# A minibinder against a cytochrome c domain-containing protein

The surface covered by the binder was a largely helical patch on a cytochrome c domain-containing protein from the Alteromonas/Salinimonas group. Two stretches of the target, distant in sequence, met there to form a nonpolar center bordered by lysines, glutamines and serines. All structures and outcomes described here were computed, and none was measured in an assay.

Target sequence: MCFALVGFSSIASAVQQTTTDLNEQDNRNEARAHAKELGSNLKTRLQEAIKRGGLEVGVEECKLVAEPIAHSLSKEGWTVGRTALRVRNPNNKPDDWETAQLIKFAEQLSENVTGPLEATHVDGKTGEFRYMKAITTGQVCTACHGEQVSPSVLSAIKKAYPEDEATGFKPGSLRGAFTLRYSPTDAE

Starting sequence of the 66-residue minibinder: QKFGMTLEMFEAGDYNAADIMMLLMIMMHDEGYDMEDEEMERELSKMSIEELREMLREFMRRYEAR

A model of the two together, with the target as the first chain:
């Protein structure tokens, strides 16, 4: 009884682990692609708006398009978005798991950990896959998120985002994260 | 194709170094500069605000002359 169960369990476990590793790798790769697509689409719209009428118009454009773009990418079982500890848009407020990952990312950045700052989780009951990738503050990001945002840009931010918490960031600090979910049952 | 912000609007504004760097990176990208964003940001970060302002004026003069 024990020998037969151990033998079959070992073979089944090896097959299941190999399949599980490939599924996680596929989910991670697809999540990275979706995060990149969201980032690229938002960057393109922001840059086009800034060309049109300056940084103030860029802020207005982000208010208008950021949620629709994230929604349009949220399909085929995926939910694609962004979150942060201090949010510009209150709709991006993190849940408990996201908060824990954001805290870990901030600690890793303060310790100068190298490499990609990513986190994954698979719910053992539902099979839901979650993915987060840190967004760091670049030097040019401080135009809208920094410690000395110009008065005209700050006025546009307050108008578009009355509850904004997303200024005071230094270059290299954690701005937020891309946050994604994949539900296999919703993909059908 | 034209930058909607004019030289007059830039001179009247209260732009700091980060604002000017963002505008410059957008204009350099439009001009087809073959340089990664990180490299471009690093090179611009070496410049004083006065150098950044003069560089932006030069780009805007070219755009307005088109």
């Amino acid at each position: 009884m024990c020998f037969a169960l151990v033998g079959f369990s070992s073979i089944a476990s090896a097959v299941q682990q190999t399949t599980t590793d490939l599924n996680e790798q596929d989910n991670r790769n697809e999540a990275r692609a979706h995060a990149k697509e969201l980032g690229s689409n938002l960057k393109t719209r922001l840059q086009e708006a800034i060309k049109r009428g300056g940084l103030e118009v860029g802020v207005e454009e982000c208010k208008l398009v950021a949620e629709p773009i994230a929604h349009s990418l949220s399909k085929e079982g995926w939910t694609v978005g962004r979150t942060a500890l201090r949010v510009r848009n209150p709709n991006n407020k993190p849940d408990d798991w996201e908060t824990a990952q954001l805290i870990k990312f901030a600690e890793q950045l303060s310790e100068n950990v190298t490499g990609p700052l990513e986190a994954t989780h698979v719910d053992g009951k539902t099979g839901e896959f979650r993915y987060m990738k840190a967004i760091t503050t670049g030097q040019v990001c401080t135009a809208c998120h920094g410690e000395q945002v110009s008065p005209s840009v700050l006025s546009a931010i307050k108008k578009a985002y009355p509850e904004d918490e997303a200024t005071g960031f230094k270059p290299g600090s954690l701005r937020g994260a891309f946050t994604l979910r994949y539900s296999p049952t919703d993909a059908e | 194709q034209k930058f909607g912000m004019t030289l007059e609007m830039f001179e009247a504004g209260d732009y700091n170094a980060a604002d000017i760097m963002m505008l410059l990176m957008i204009m350099m990208h439009d001009e087809g500069y073959d340089m990664e964003d990180e490299e471009m940001e690093r090179e611009l970060s070496k410049m004083s605000i006065e150098e950044l302002r003069e560089m932006l004026r030069e780009f805007m003069r070219r755009y307005e002359a088109r």

The binder's second helix lay across the target's Ile50, Leu55, Val140 and Ala143. Its third helix reached the target's Lys43 and Gln139, while its early loops met Lys51 and the target loop around Ser150. Each design was built from the current lead, initially the starting sequence, and compared with it. Every substitution was in the binder.

## Glu41Thr

Glu41, in the binder's third helix, lay against the target's Gln139 and Val140 and hydrogen-bonded to their backbone. Replacing it with threonine caused a large predicted loss, and the complex could no longer be modelled reliably. A glutamate can accept hydrogen bonds from exposed backbone amides, and the short, uncharged threonine probably could not reach them.

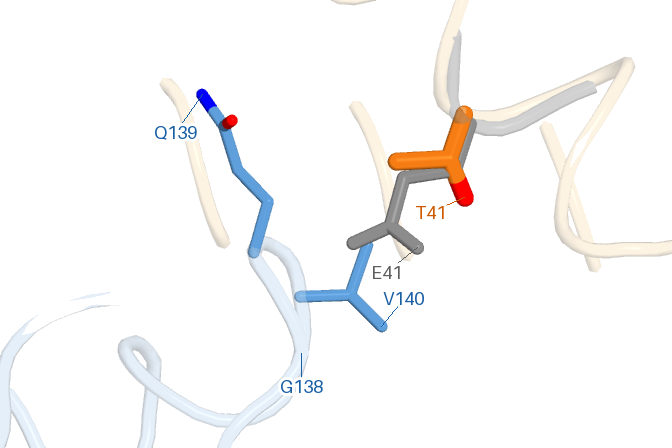
Glu41Thr, overlaid on the earlier pose beside the target's Gly138, Gln139 and Val140, with the old side chain gray, the new one orange and target residues blue. In every panel, a dashed line is a polar contact in that particular model; the description keeps to bonds found in a majority of the models.

## Phe3Tyr/Ile26Glu

The binder's loop residue Phe3 rested on the target's Lys51, and Ile26, in the second helix, sat against the target's Gln47, Ile50 and Lys51. With tyrosine and glutamate in their places, predicted affinity fell steeply. No dependable binding mode emerged. Pressing a carboxylate against the target's nonpolar Ile50 seemed the likelier problem, though the substitutions were not separated.

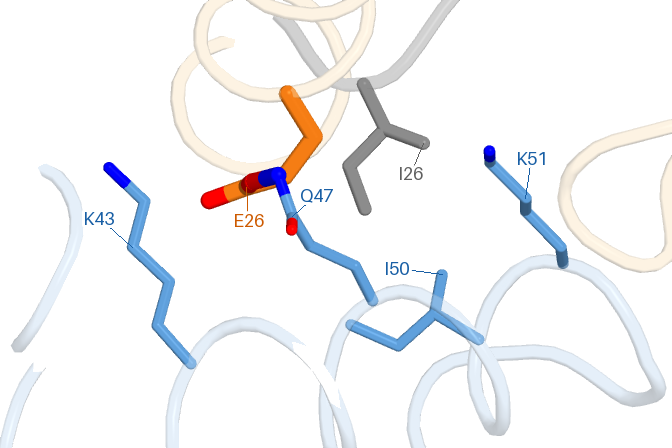
Ile26Glu with the target's Lys43, Gln47, Ile50 and Lys51.

## Asn16Gln/Ala18Leu

Both substitutions lengthened a binder side chain: Asn16 had hydrogen-bonded to the backbone of the target's Gln148, and Ala18 had touched the target's Ala143. The predicted effect was strongly negative, leaving the binder's placement uncertain. Glutamine may have overshot the hydrogen bond, or leucine may have crowded a spot suited to a methyl group.

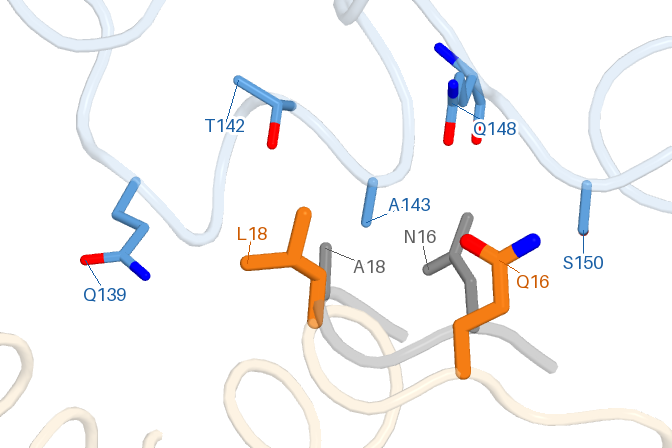
Asn16Gln and Ala18Leu near the target's Thr142, Ala143 and Gln148.

## Phe3Tyr/Asp14Asn

Here tyrosine replaced the binder's Phe3, beside the target's Lys51, and asparagine replaced Asp14, which had contacted the target's Pro151 and hydrogen-bonded to its Ser152. Predicted affinity was lower. Tyr3 stayed against Lys51 and took over a backbone hydrogen bond to it from the binder's Gly4, but Asn14 kept no lasting contact with the target. Losing that hold on the target's loop was a plausible cause, since an amide is a weaker hydrogen-bond acceptor than a carboxylate.

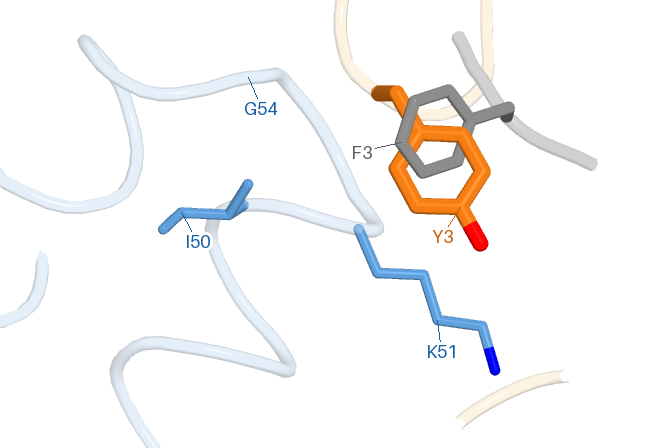
Phe3Tyr near the target's Ile50, Lys51 and Gly54, with the old binder overlaid on the new pose.

## Tyr15Lys/Asp19Trp

The binder's Tyr15 only grazed the target's Leu55 and Glu56, whereas Asp19, in the second helix, rested on Leu55. Changing them to lysine and tryptophan brought a large predicted loss. The model settled on no clear arrangement. The indole may have been too bulky for the space beside the target's Leu55, although the new lysine could also have contributed.

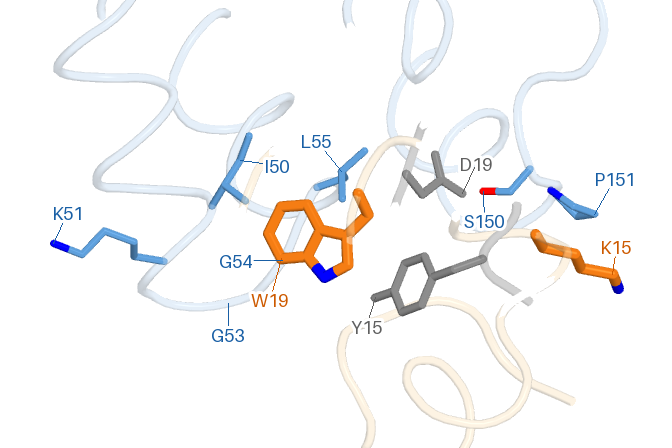
Tyr15Lys and Asp19Trp, overlaid on the earlier pose near the target's Leu55, Ser150 and Pro151.

## Phe3Ile/Leu23Ile

Isoleucine went into two binder positions: Phe3, against the target's Lys51, and Leu23, against its Leu55. Predicted affinity was essentially unchanged, and the starting sequence remained the current lead. Each isoleucine kept its predecessor's partner, suggesting that both sites accepted nonpolar side chains of more than one shape.

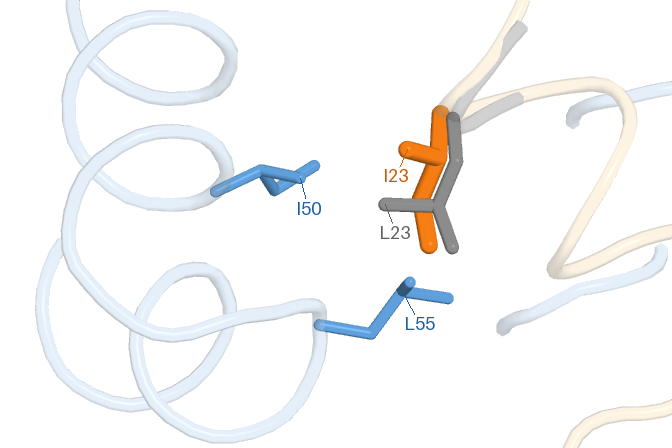
Leu23Ile beside the target's Ile50 and Leu55.

## Asp19Glu/Leu23Ile

The binder's Asp19 and Leu23 both leaned on the target's Leu55, and they became glutamate and isoleucine. Predicted affinity rose, making this design the current lead, with both substitutions carried forward.

Ile23 simply kept the Leu55 contact. Glu19 kept it too, but also reached the target's Ala143 and Val153 and hydrogen-bonded to both the side chain and backbone of its Ser150. The extra methylene probably let the carboxylate reach polar partners while the stem covered nonpolar surface. That made Glu19 the likelier source of the gain, though it was never tried alone.

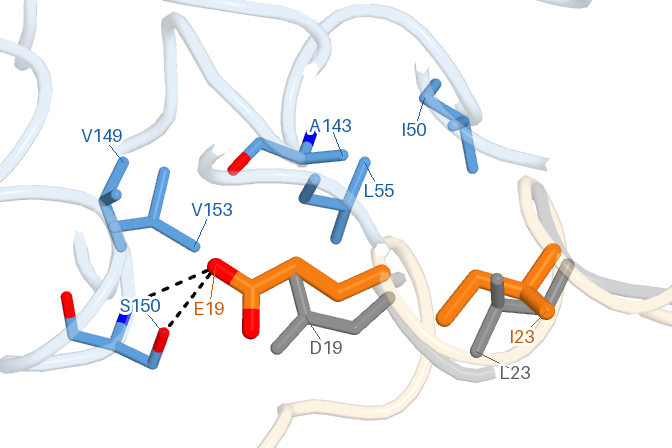
Asp19Glu and Leu23Ile with the target's Leu55, Ala143, Ser150 and Val153.

## Phe3Tyr

The binder's Phe3, still resting on the target's Lys51, was now changed to tyrosine on its own. The result was a predicted gain, and Tyr3 joined the current lead.

The backbone hydrogen bond to the target's Lys51 again passed from the binder's Gly4 to Tyr3, and the binder's Lys2 moved against Lys51 despite their like charges. The loop may have seated better, but the new hydroxyl had no evident target partner, so the contacts explained the gain only partly. The result also pointed to Ile26Glu and Asp14Asn as the liabilities in the earlier pairs, although those had a different background.

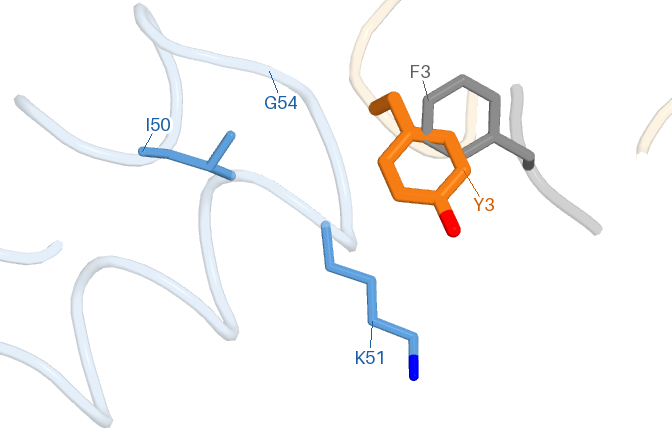
Phe3Tyr beside the target's Ile50, Lys51 and Gly54, with the old binder overlaid on the new pose.

## Met22Leu

Met22, in the binder's second helix, lay between the target's Ile50 and Val140. With leucine there, predicted affinity decreased. Leu22 touched the target's Ile50, Leu55 and Ala143 but not Val140, and the binder shifted, breaking the backbone hydrogen bond from its Tyr3 to the target's Lys51. Methionine's long, flexible chain probably spanned this nonpolar center better than a branched one could.

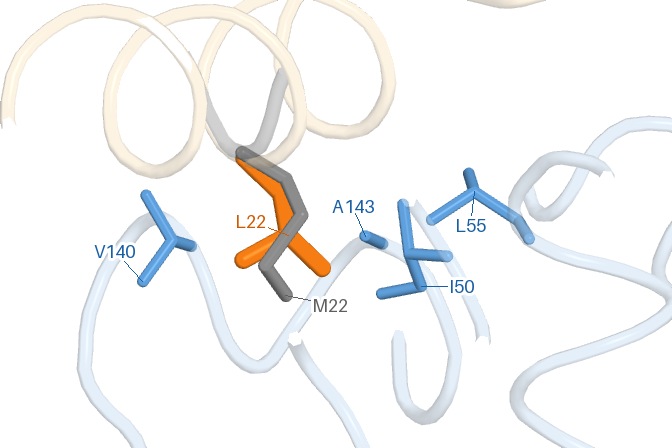
Met22Leu among the target's Ile50, Leu55, Val140 and Ala143.

## Asp30Arg

The binder's Asp30 formed a salt bridge with the target's Lys51, and arginine reversed its charge. Predicted affinity fell sharply, and no trustworthy pose remained. The substitution presumably traded an attraction for a repulsion, at a lysine that already had the binder's Lys2 nearby.

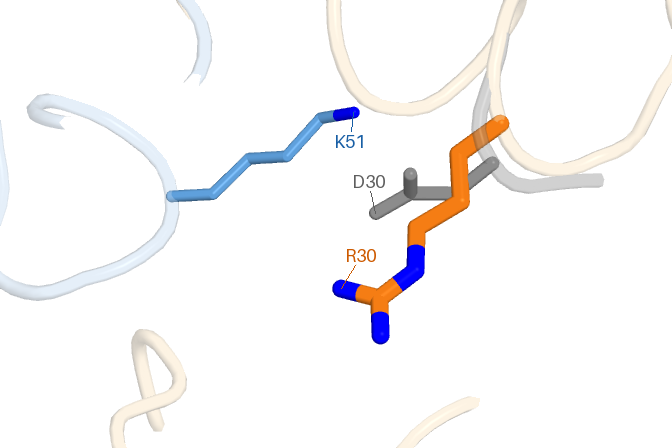
Asp30Arg and the target's Lys51.

## Lys2Glu/Glu19Phe

Glutamate replaced the binder's Lys2, which sat close to the target's Lys51, and phenylalanine replaced Glu19, which touched the target's Leu55 and hydrogen-bonded to its Ser150. The predicted loss was large, and the binder could not be placed with confidence. An acid near Lys51 looked reasonable electrostatically, so suspicion fell on Phe19, which was bulky and could not keep the side-chain hydrogen bond. This echoed the design containing Trp19, but neither aromatic residue was tested alone.

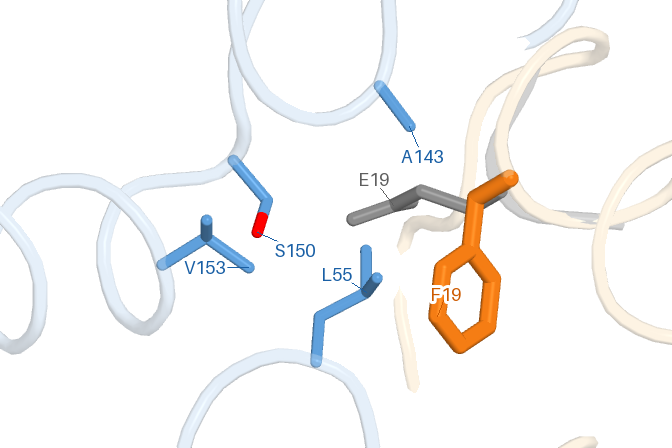
Glu19Phe with the target's Leu55, Ala143, Ser150 and Val153.

## Ser45Pro

Ser45, in the binder's third helix, hydrogen-bonded to the target's Gln139. The predicted effect of proline there was negative. Pro45 still touched Gln139, but the hydrogen bond was gone and the pose moved, pulling the binder's Met21 away from that glutamine. Proline lacks both a hydroxyl and a backbone NH, so it may have disturbed the helix as well as the contact.

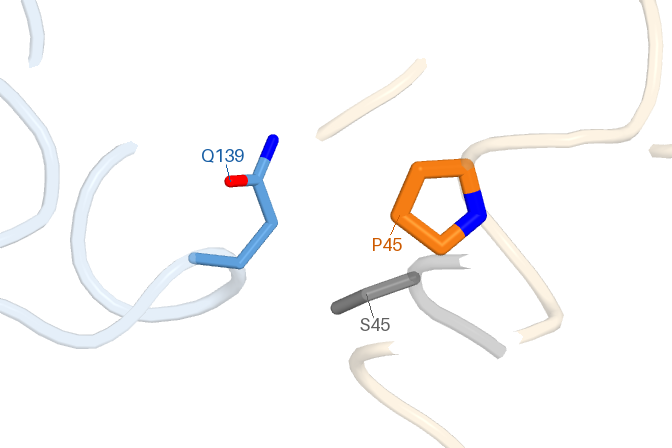
Ser45Pro beside the target's Gln139.

## Asp30Tyr

This design exchanged the binder's Asp30, the salt-bridge partner of the target's Lys51, for tyrosine. Predicted affinity was far lower, with no well-defined complex. Since a neutral residue fared poorly just as a positive one had, repulsion could not be the whole story. The lost salt bridge was the likely common cause, though both replacements were also much larger than aspartate.

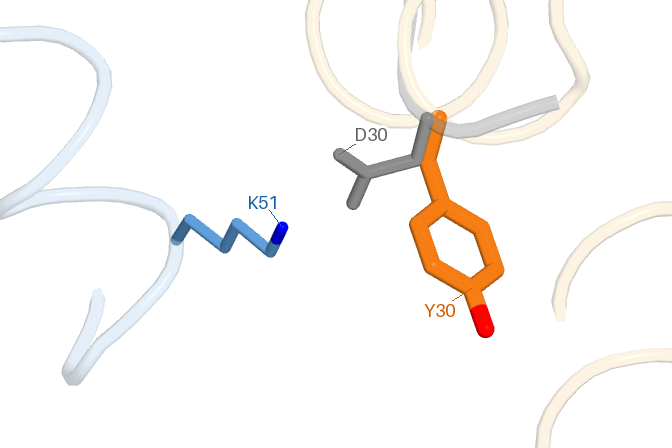
Asp30Tyr, overlaid on the earlier pose beside the target's Lys51.

## Ile26Val

Valine removed one carbon from the binder's Ile26, which sat against the target's Gln47, Ile50 and Lys51. Predicted affinity increased, and Val26 was carried into the current lead. It kept the same partners, so the contacts did not explain the gain. A smaller, still nonpolar side chain may have fitted more comfortably between the two helices.

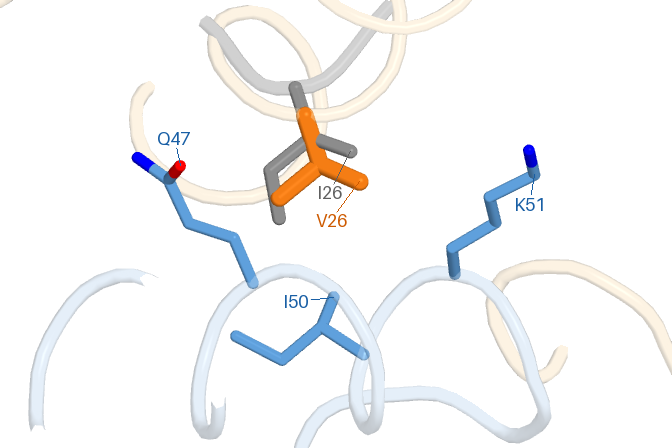
Ile26Val against the target's Gln47, Ile50 and Lys51.

## Met5Gln/Arg62Glu

Neither the binder's Met5, in an early loop, nor its Arg62, in the fourth helix, made a persistent target contact. With glutamine and glutamate in their places, predicted affinity dropped a long way. Gln5 merely brushed the target's Arg52 and Gly53, and Glu62 stayed clear. The binder nonetheless shifted, losing the hydrogen bonds from its Tyr3 to the target's Lys51 and from its Asp37 to the target's Gln47. The cause may have been indirect, through the binder's own fold or charge.

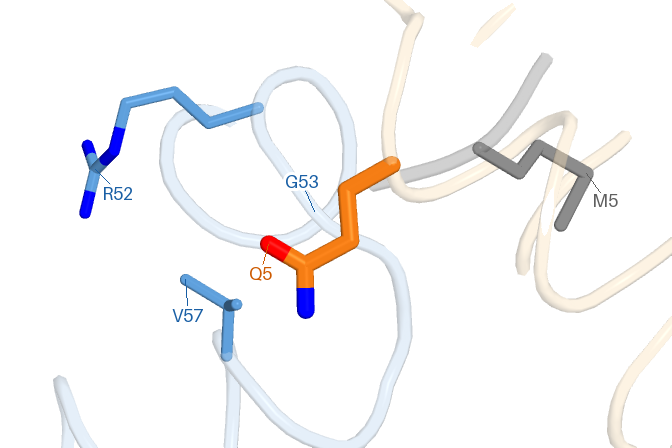
Met5Gln near the target's Arg52, Gly53 and Val57, with the old binder overlaid on the new pose.

## Met5Gln/Ala18Ile

Glutamine at the binder's Met5, which had no steady target partner, was paired with isoleucine at Ala18, which touched the target's Thr142 and Ala143. The predicted effect was strongly negative. Ile18 retained only Ala143, Gln5 skimmed the target's Arg52, and the displaced binder again lost its Tyr3 backbone bond to the target's Lys51. Either substitution could have been responsible, since Gln5 and a larger residue 18 had each appeared in an earlier large predicted loss.

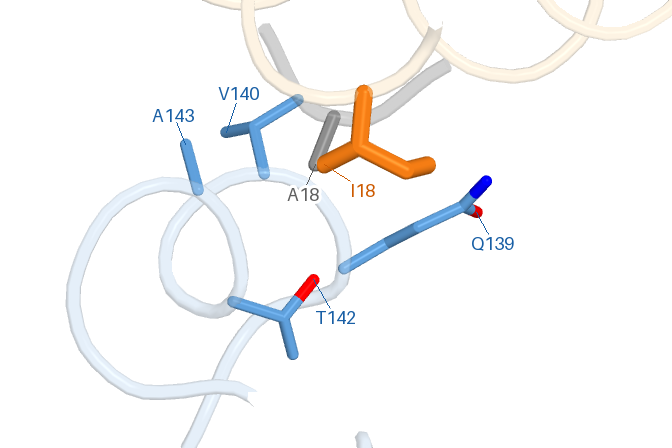
Ala18Ile near the target's Gln139, Val140, Thr142 and Ala143.

## The final design

The best design overall carried Phe3Tyr/Asp19Glu/Leu23Ile/Ile26Val. Its predicted affinity was far higher than that of the starting sequence, and its interface was modelled with confidence.

Final sequence: QKYGMTLEMFEAGDYNAAEIMMILMVMMHDEGYDMEDEEMERELSKMSIEELREMLREFMRRYEAR

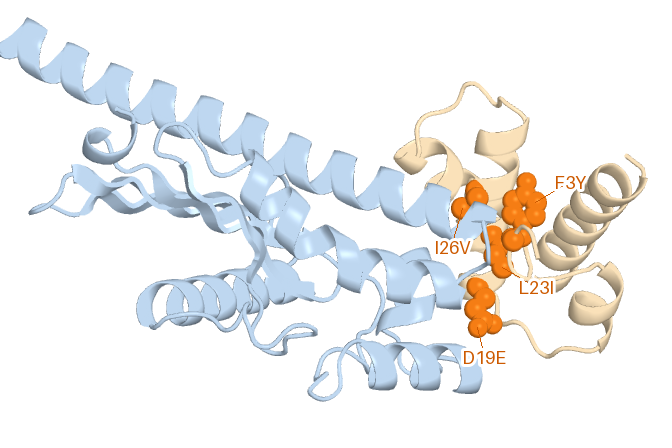
The whole final complex, with the target pale blue, the binder pale orange and the side chains that differ from the start as orange spheres.

## What this target wants from a binder

The predictions favored a closely fitting second helix over the target's Ile50, Leu55, Val140 and Ala143, with flexible methionine at binder position 22, compact valine at 26 and, less certainly, alanine at 18. Position 23 appeared to accept leucine or isoleucine.

Around that center, they favored well-placed acids on the binder: Glu19 toward the target's Ser150, Asp30 against its Lys51 and Glu41 at the backbone of its Gln139 and Val140. Tyrosine was preferred at binder position 3, beside Lys51, and serine at 45, beside Gln139. The binder's Asp37 salt bridge to the target's Lys43 persisted but was never tested, and its Asn16 bond to Gln148 was probed only in a pair.

The predictions argued against removing the acid at binder position 30 or 41, and against leucine at 22 or proline at 45. On evidence from paired substitutions alone, they also disfavored aromatics at 19, bulk at 18, glutamate at 26, asparagine at 14 and glutamine at 5.